Interviewer: The target is the TetR/AcrR family transcriptional regulator C-terminal domain-containing protein from Phascolarctobacterium faecium.

Target sequence: MSQRFFKSNARILAMLLGQNGDPRFVHKMKNHIRKVLIQNLQLTTQQITPQLQLLIEFIINGHLQVLVYCYEHDSPLSPLDFWLKLRSFIDQPALLAAMTAKSDKSP

Starting minibinder: SSKEKIKEFMKDNGLSPKEVAKLIAEFIKHFLKTILFISFGDFFFFPGRSFPSPSSSPPPDSFLDFHFEFVLDDDFEDLVDFFKDLED

The predicted pose of the binder on its target:
């Protein structure tokens, strides 16, 4: 489903989200995506730590830019296949537990 | 400018602001579904779905349906207004 949607709409998505897109629109769209993503993680306010916020920024921008890059370069590589391969090297429960834990790094 | 290029694209393809807004809503839904599956894993966010036996059902698609409703809130209307301003 999702791959078909992205492929079917590649031209307009590349125009809206890519190099010729509007930075203010893209910024507003990312803010909305971030809000909905955090709500879906069902975390307490204490679990939304600074390191989790950085991880979320990395994930949103990484997924978006890989997708846009593939659109703009007519890449034969699938963004989904790329991220699935990258995922295979990551222990996601351990990563999320580490990012939601309070840091005890006191100077 | 980027706004003029987007306006020309919409005109050339017969796209209204409402049609573009619906496309963006669908993009956000599919993008979030991909992120949640790829980066956060379905089994991590479905605590009632411990490592299921072979007869267990896959996670229901309704888990992601509420993302679509959030896309259509007041913050989303600000996104729609961007495209309406391009027609003027």
């Amino acid at each position: 489903m999702s791959q078909r949607f992205f492929k079917s709409n590649a031209r307009i998505l590349a125009m809206l989200l890519g190099q010729n897109g509007d930075p203010r629109f893209v910024h507003k769209m990312k803010n909305h995506i971030r809000k909905v993503l955090i709500q879906n993680l069902q975390l307490t306010t204490q679990q939304i730590t600074p390191q989790l916020q950085l991880l979320i920024e990395f994930i949103i921008n990484g997924h978006l830019q890989v997708l846009v890059y593939c659109y703009e370069h007519d890449s034969p590589l699938s963004p989904l296949d790329f991220w699935l391969k990258l995922r295979s090297f990551i222990d996601q429960p351990a990563l999320l537990a580490a990012m939601t834990a309070k840091s005890d790094k006191s100077p | 400018s980027s706004k003029e290029k987007i306006k020309e694209f919409m005109k050339d393809n017969g796209l209204s602001p409402k049609e573009v807004a619906k496309l963006i809503a669908e993009f956000i839904k599919h993008f979030l579904k991909t992120i949640l599956f790829i980066s956060f894993g379905d089994f991590f966010f479905f605590p009632g779905r411990s490592f299921p036996s072979p007869s267990s059902s896959p996670p229901p698609d309704s888990f992601l349906d509420f993302h679509f409703e959030f896309v259509l809130d007041d913050d989303f209307e600000d996104l729609v207004d961007f495209f309406k301003d391009l027609e003027d």

All structures and binding effects here are computed, and none is measured.

How does the mutant with F31W and I38N fare?

Designer: It scores far below the starting design. In a shifted pose, the binder's Trp31 reaches target Leu67 but loses Ile33 and Ile60. Binder Asn38 gives up isoleucine's contacts with target His63, Leu80 and Trp83. A polar amide probably suits that largely nonpolar patch poorly, though either swap could be responsible.

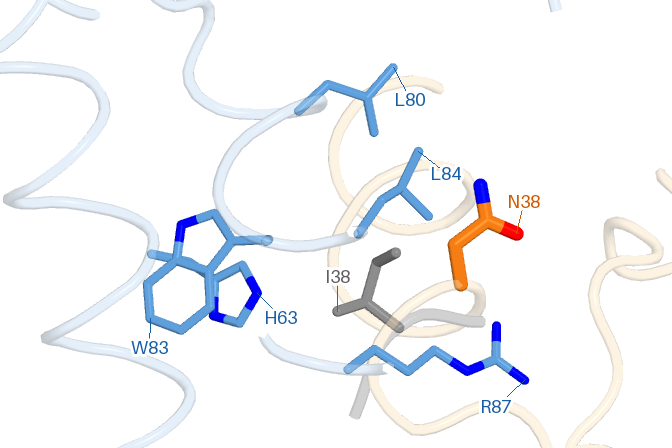
I38N beside target His63, Leu80, Trp83 and Leu84, with the old side chain gray, the new one orange and target residues blue. Dashes in these pictures mark polar contacts in a single prediction; the text goes by what most predictions agree on, which may be fewer bonds.

Interviewer: What about D73A, D78E and F82M?

Designer: The calculation disfavors them. Alanine cannot keep binder Asp73's salt bridge to target Lys35, although the longer Glu78 forms one with target Lys28. Binder Met82 stays against target Phe25, trading Asp22 for Lys28. The new contacts apparently do not repay the old.

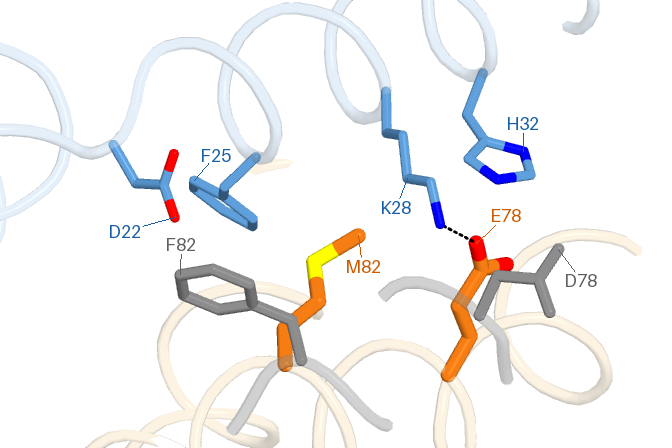
F82M and D78E with target Asp22, Phe25 and Lys28.

Interviewer: And F31I with F37W?

Designer: That pair is predicted to be deleterious. Binder Phe31 lies among target Ile33, Ile60, His63 and Leu64, whereas isoleucine retains only Leu64, and the pose moves. Binder Trp37 keeps the backbone hydrogen bond to target Arg87, so an underfilled pocket at 31 is the likelier explanation.

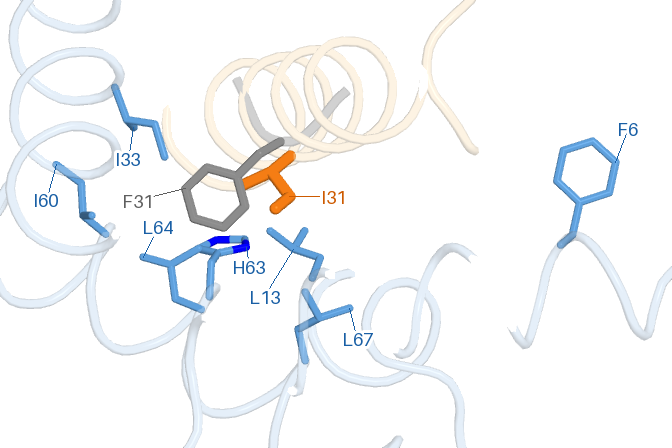
F31I among target Ile33, Ile60, His63 and Leu64.

Interviewer: What happens with F9G, F31Q, T34D and L79D?

Designer: This mutant is strongly disfavored, and no reliable complex emerges, so I can only infer from the old contacts. Glycine removes the binder's ring from target Ile12 and Met15, and glutamine brings polarity to the pocket at 31. The aspartates put charge where binder Thr34 grazes target Phe6 and Leu80, and where binder Leu79 meets target Phe25.

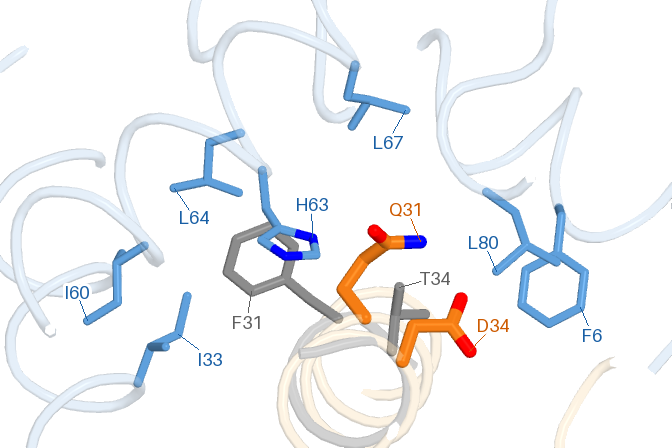
F31Q and T34D with target Phe6, Ile33, Ile60, His63 and Leu80.

Interviewer: How do F27V, L36F and F83Y compare?

Designer: They score below the incumbent, still the starting design. Binder Phe27 spans target Phe5, Phe6, Leu13, Leu17, Met29, Leu64 and Leu67, while valine reaches only Phe6, Asn9 and Leu13. Binder Phe36 adds target Leu41, and binder Tyr83 stays on target Leu16 and Phe25. I suspect the lost bulk at 27.

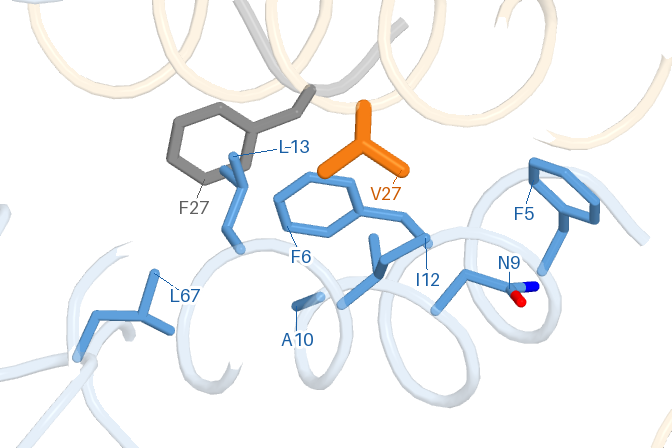
F27V near target Phe5, Phe6, Asn9, Leu13 and Leu67.

Interviewer: What do K5R, F37Y, I38V and F43Y do?

Designer: They are predicted to be beneficial, and this mutant becomes the incumbent. Binder Tyr37 gains target Leu84, and binder Tyr43 finds target Leu96 where phenylalanine had no stable partner. The binder's Val38 loses target Leu80 but keeps His63, Trp83 and Leu84, while its Arg5 hydrogen-bonds to target Asn20's backbone and leaves Met15. Wider aromatic contact may help, but no swap is isolated.

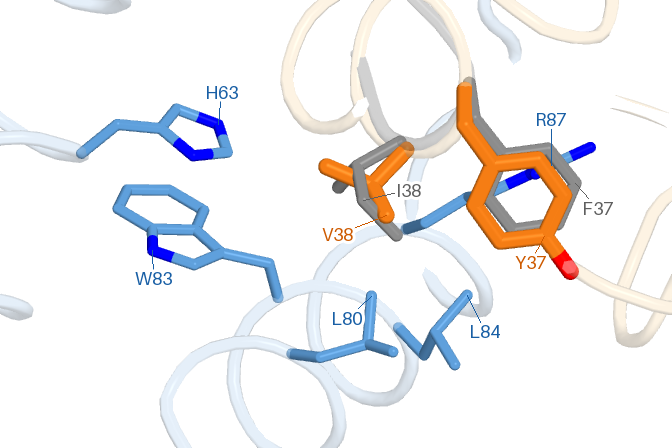
I38V and F37Y with target His63, Trp83, Leu84 and Arg87.

Interviewer: And K3Q, F40P, E69K and D73E?

Designer: The calculation disfavors the set. Binder Gln3 removes a like-charge encounter with target Arg24, but proline, which tends to disrupt helices, loses binder Phe40's hold on target Leu37, Leu41 and Ile59. Binder Lys69 drops a backbone hydrogen bond to target Asn40, and the pose shifts. Even the conservative D73E loses the bridge to target Lys35.

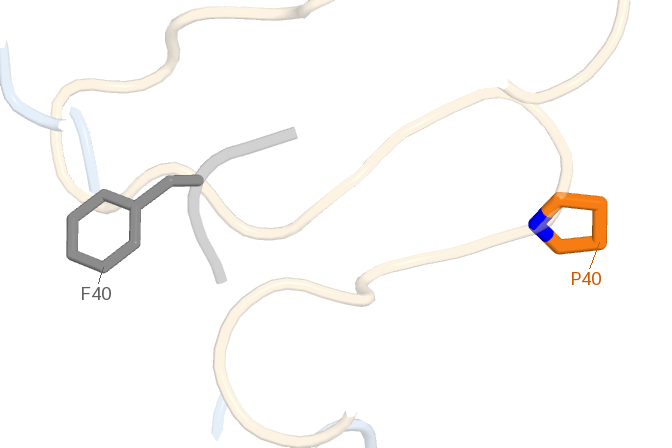
F40P, with the old binder laid onto the new pose and no target residue near enough to draw.

Interviewer: What about L23R, E26P and L32F?

Designer: They score below the incumbent. Binder Leu23 nestles against target Phe5, Asn9 and Ile12, whereas charged arginine only skims Phe5 and Asn9. Binder Phe32 keeps target Val36 and Leu37 but loses Ile33. Binder Pro26 still meets target Phe5, though it may strain the binder's second helix.

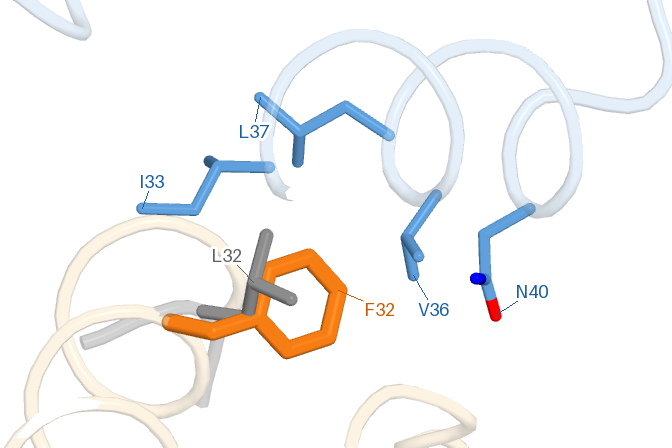
L32F beside target Ile33, Val36 and Leu37.

Interviewer: How about R5Q, F9I and E69A?

Designer: These are predicted to be deleterious. Binder Gln5 touches target Asn20 without arginine's hydrogen bond, and binder Ile9 keeps target Ile12 and Met15 but loses Arg11. In the loop, binder Ala69 loses the backbone bond to target Asn40, and binder Asp73's salt bridge disappears too. Several small losses may add up.

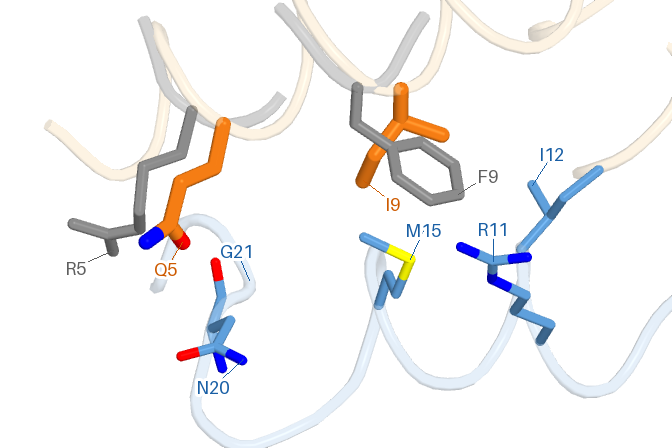
F9I and R5Q with target Arg11, Ile12, Met15 and Asn20.

Interviewer: What comes of S2P, L23I, D61E and L79A?

Designer: They come out neutral, so the incumbent stays. Binder Ile23 remains nonpolar, exchanging target Phe5 for Leu13. Binder Pro2 loses a hydrogen bond to target Asp22, binder Glu61 leaves target Met1, and binder Ala79 abandons target Phe25, Lys28, Met29 and His32. The contacts do not explain why this costs so little.

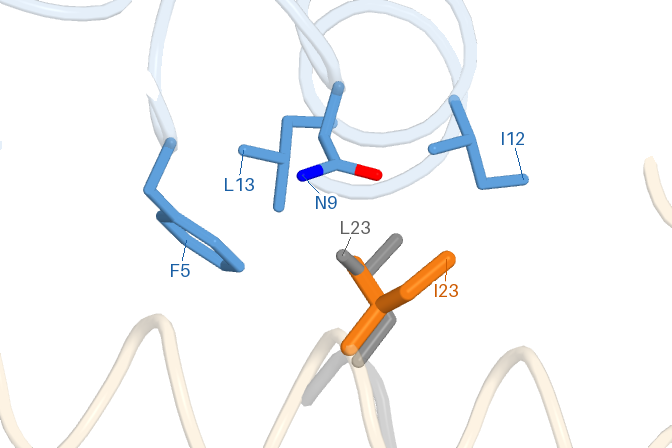
L23I with target Phe5, Asn9, Ile12 and Leu13.

Interviewer: And M10L, S39W and R49L?

Designer: The calculation favors them, and all are carried forward. Binder Ser39 touches target Ile59 and hydrogen-bonds to His63. Tryptophan keeps both and extends to target Phe58, Ile90 and Leu95, though a backbone bond to Gln92 goes. Its large ring plausibly fills nonpolar space while its NH serves the histidine. Binder positions 10 and 49 have no lasting contact before or after, but could matter indirectly.

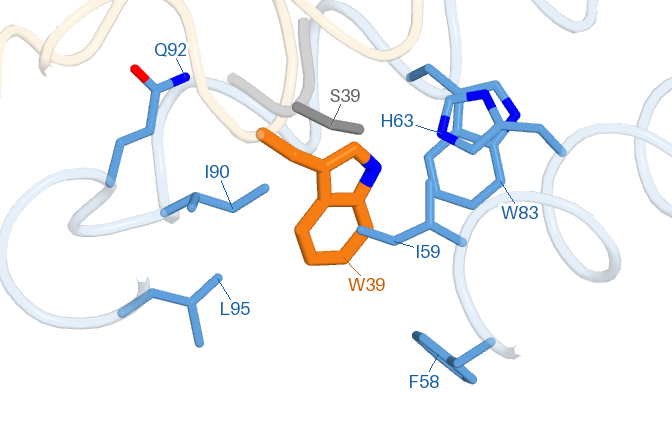
S39W among target Phe58, Ile59, His63, Ile90 and Leu95.

Interviewer: What about I6T with S57E?

Designer: The pair scores below the new incumbent. Binder Ile6, in the first helix, rests on target Gly21 and Asp22, which the smaller, more polar threonine only brushes. Binder Glu57 loses serine's faint contact with target Leu84. Looser packing at 6 is a reasonable guess.

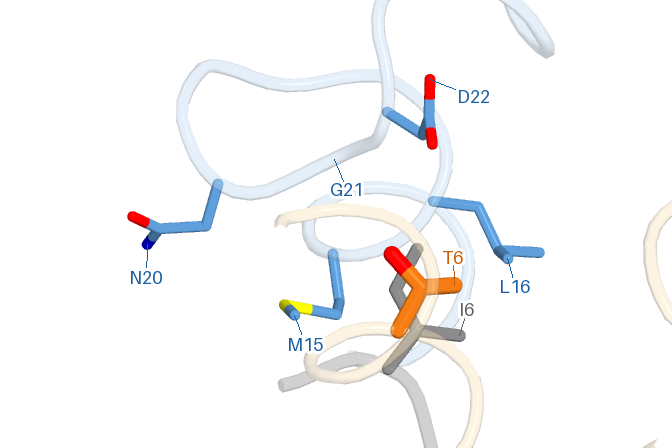
I6T near target Asn20, Gly21 and Asp22.

Interviewer: How do I28V, H30L and L32V fare?

Designer: They are disfavored. Binder Leu30 stays against target Phe5 and Phe6, but loses Met1 and cannot make histidine's hydrogen bond to target Ser2. Binder Val28 trades target Met29 for His32. Binder Val32 keeps leucine's partners, though shorter side chains may fill this face less snugly.

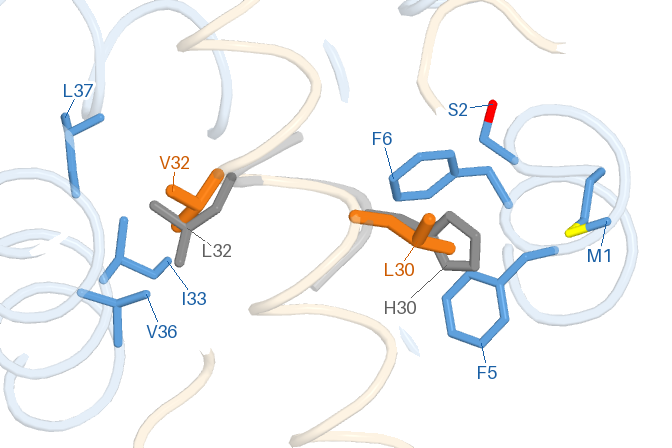
H30L and L32V with target Ser2, Phe5, Phe6, Ile33, Val36 and Leu37.

Interviewer: And K3Q with F82Y?

Designer: This mutant scores above the incumbent and replaces it. In the binder's fourth helix, Tyr82 preserves the ring's contacts with target Asp22 and Phe25 and adds a hydrogen bond to Asp22, while binder Ser2 loses its own bond there. Binder Gln3, like lysine, only grazes that aspartate. The hydroxyl is a plausible contributor, though untested alone.

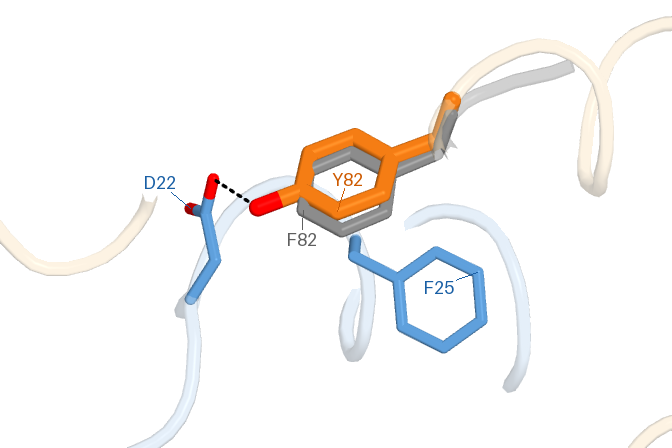
F82Y beside target Asp22 and Phe25.

Interviewer: What of F31Y, F40Y, V71L and Y82M?

Designer: They are predicted to be strongly deleterious. Binder Tyr31 hydrogen-bonds to the backbone of target Ile60 and Leu64, but binder Tyr40 loses phenylalanine's contacts with target Leu41, Ile59 and Leu96. The binder's Leu71 drops a backbone bond to target His32, and its Met82 gives up target Asp22. A hydroxyl may be awkward in a nonpolar pocket even when it finds partners.

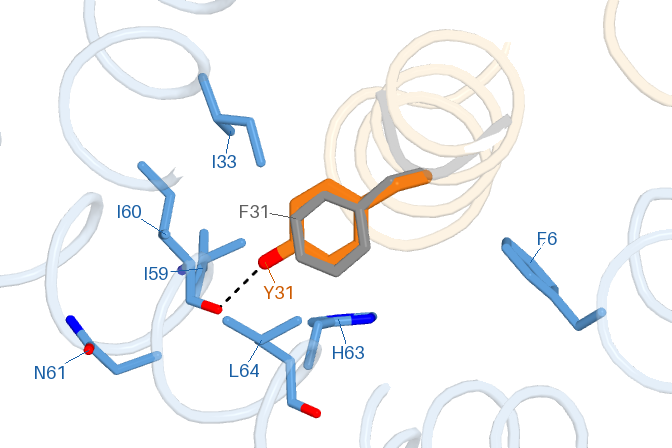
F31Y among target Ile33, Ile60, His63 and Leu64.

Interviewer: And V38L, F51Y and F76Y?

Designer: The calculation disfavors them. Binder Val38 now sits against target Trp83 and Arg87, while leucine meets Leu84 and makes a backbone bond to Gln92 instead. Binder Tyr76 loses the contact with target His32, and binder position 51 makes no stable contact either way. Side-chain shape at 38 may matter as well as hydrophobicity.

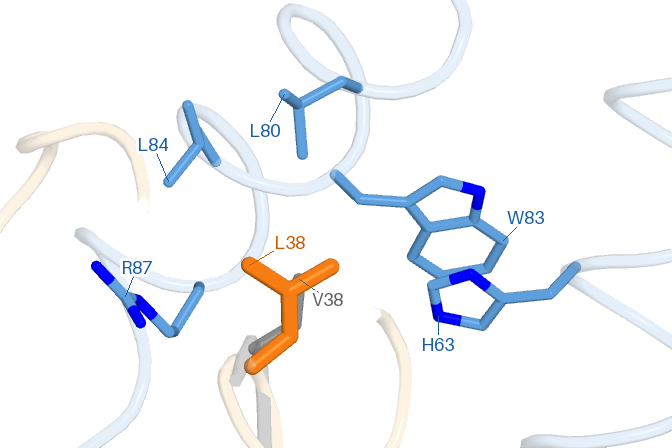
V38L with target Trp83, Leu84 and Arg87.

Interviewer: What about H30L, F51P, F76Y and L79M?

Designer: This mutant falls below the incumbent. Binder Tyr76 keeps target His32 this time, binder Met79 adds that residue to leucine's partners, and binder Pro51 stays unengaged. Binder Leu30 again forfeits the hydrogen bond to target Ser2, a loss common to both H30L mutants that suggests the bond is useful.

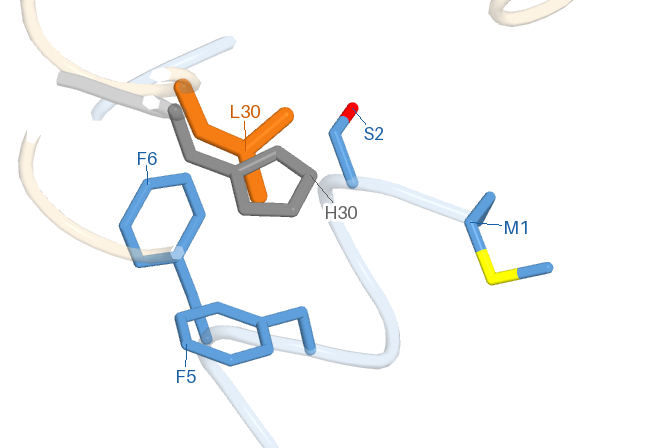
H30L beside target Ser2, Phe5 and Phe6.

Interviewer: How do F9Y, F51S and V71I compare?

Designer: They are predicted to be neutral and are not kept. Binder Tyr9 preserves the contacts with target Ile12 and Met15 and adds Arg11. Binder Ile71 retains the backbone bond to target His32, and binder Ser51, like phenylalanine, has no stable partner. Similar chemistry at the contacting positions seems tolerated.

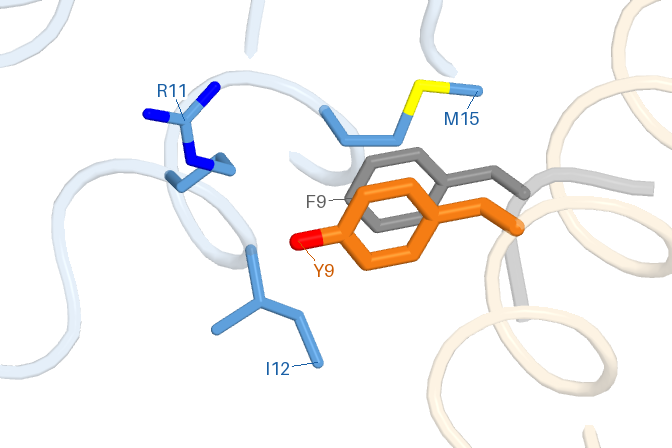
F9Y with target Arg11, Ile12 and Met15.

Interviewer: And F9D, I28V and L36M?

Designer: They score far below the incumbent. Binder Asp9 loses target Ile12 and puts a charge beside Met15, where a ring probably fits better. Binder Val28 again loses target Met29, and binder Met36 trades target Asn40 for Leu41. I suspect the aspartate most, without being able to separate the swaps.

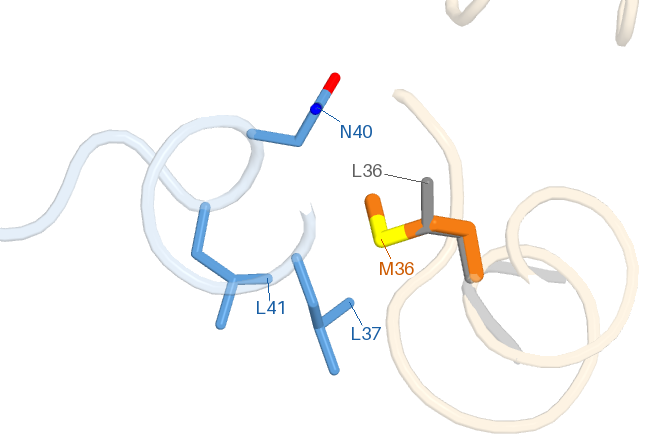
L36M near target Leu37, Asn40 and Leu41.

Interviewer: Which design is best overall?

Designer: The incumbent carrying K3Q, K5R, M10L, F37Y, I38V, S39W, F43Y, R49L and F82Y. It scores far above the start, with a confidently predicted interface.

Final sequence: SSQERIKEFLKDNGLSPKEVAKLIAEFIKHFLKTILYVWFGDYFFFPGLSFPSPSSSPPPDSFLDFHFEFVLDDDFEDLVDYFKDLED

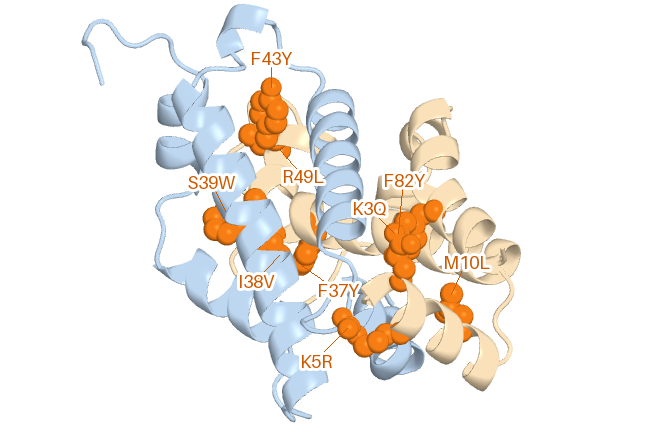
The final complex, with the target pale blue, the binder pale orange and side chains that differ from the start as orange spheres.

Interviewer: What does this target want from a binder?

Designer: The predictions favor a broad nonpolar face on the binder's second helix, although the swaps come in groups, so single-position lessons are inferences. They favor phenylalanine at binder 27, against target Phe5, Phe6 and Leu13; at 31, among target Ile33, Ile60, His63 and Leu64; and at 40, against target Leu41, Ile59 and Leu96. Aliphatic residues at binder 23, 28, 32, 35 and 36 complete that face. The favored designs also put valine at binder 38 beside target Trp83, tryptophan at 39 between target Phe58, Ile90 and His63, and tyrosines at 37 and 43 against target Leu84 and Leu96.

Around that core, the calculation prefers an aromatic ring at binder 9 and well-placed polar partners: binder Arg5 for target Asn20, binder His30 for target Ser2, binder Asp73 for target Lys35, and binder Tyr82 for target Asp22. It disfavors mutants that shrink the central rings, put charge or polarity into nonpolar patches, or insert proline into the second helix. Every mutant that replaces binder Phe31 scores lower, even when the replacement is another aromatic.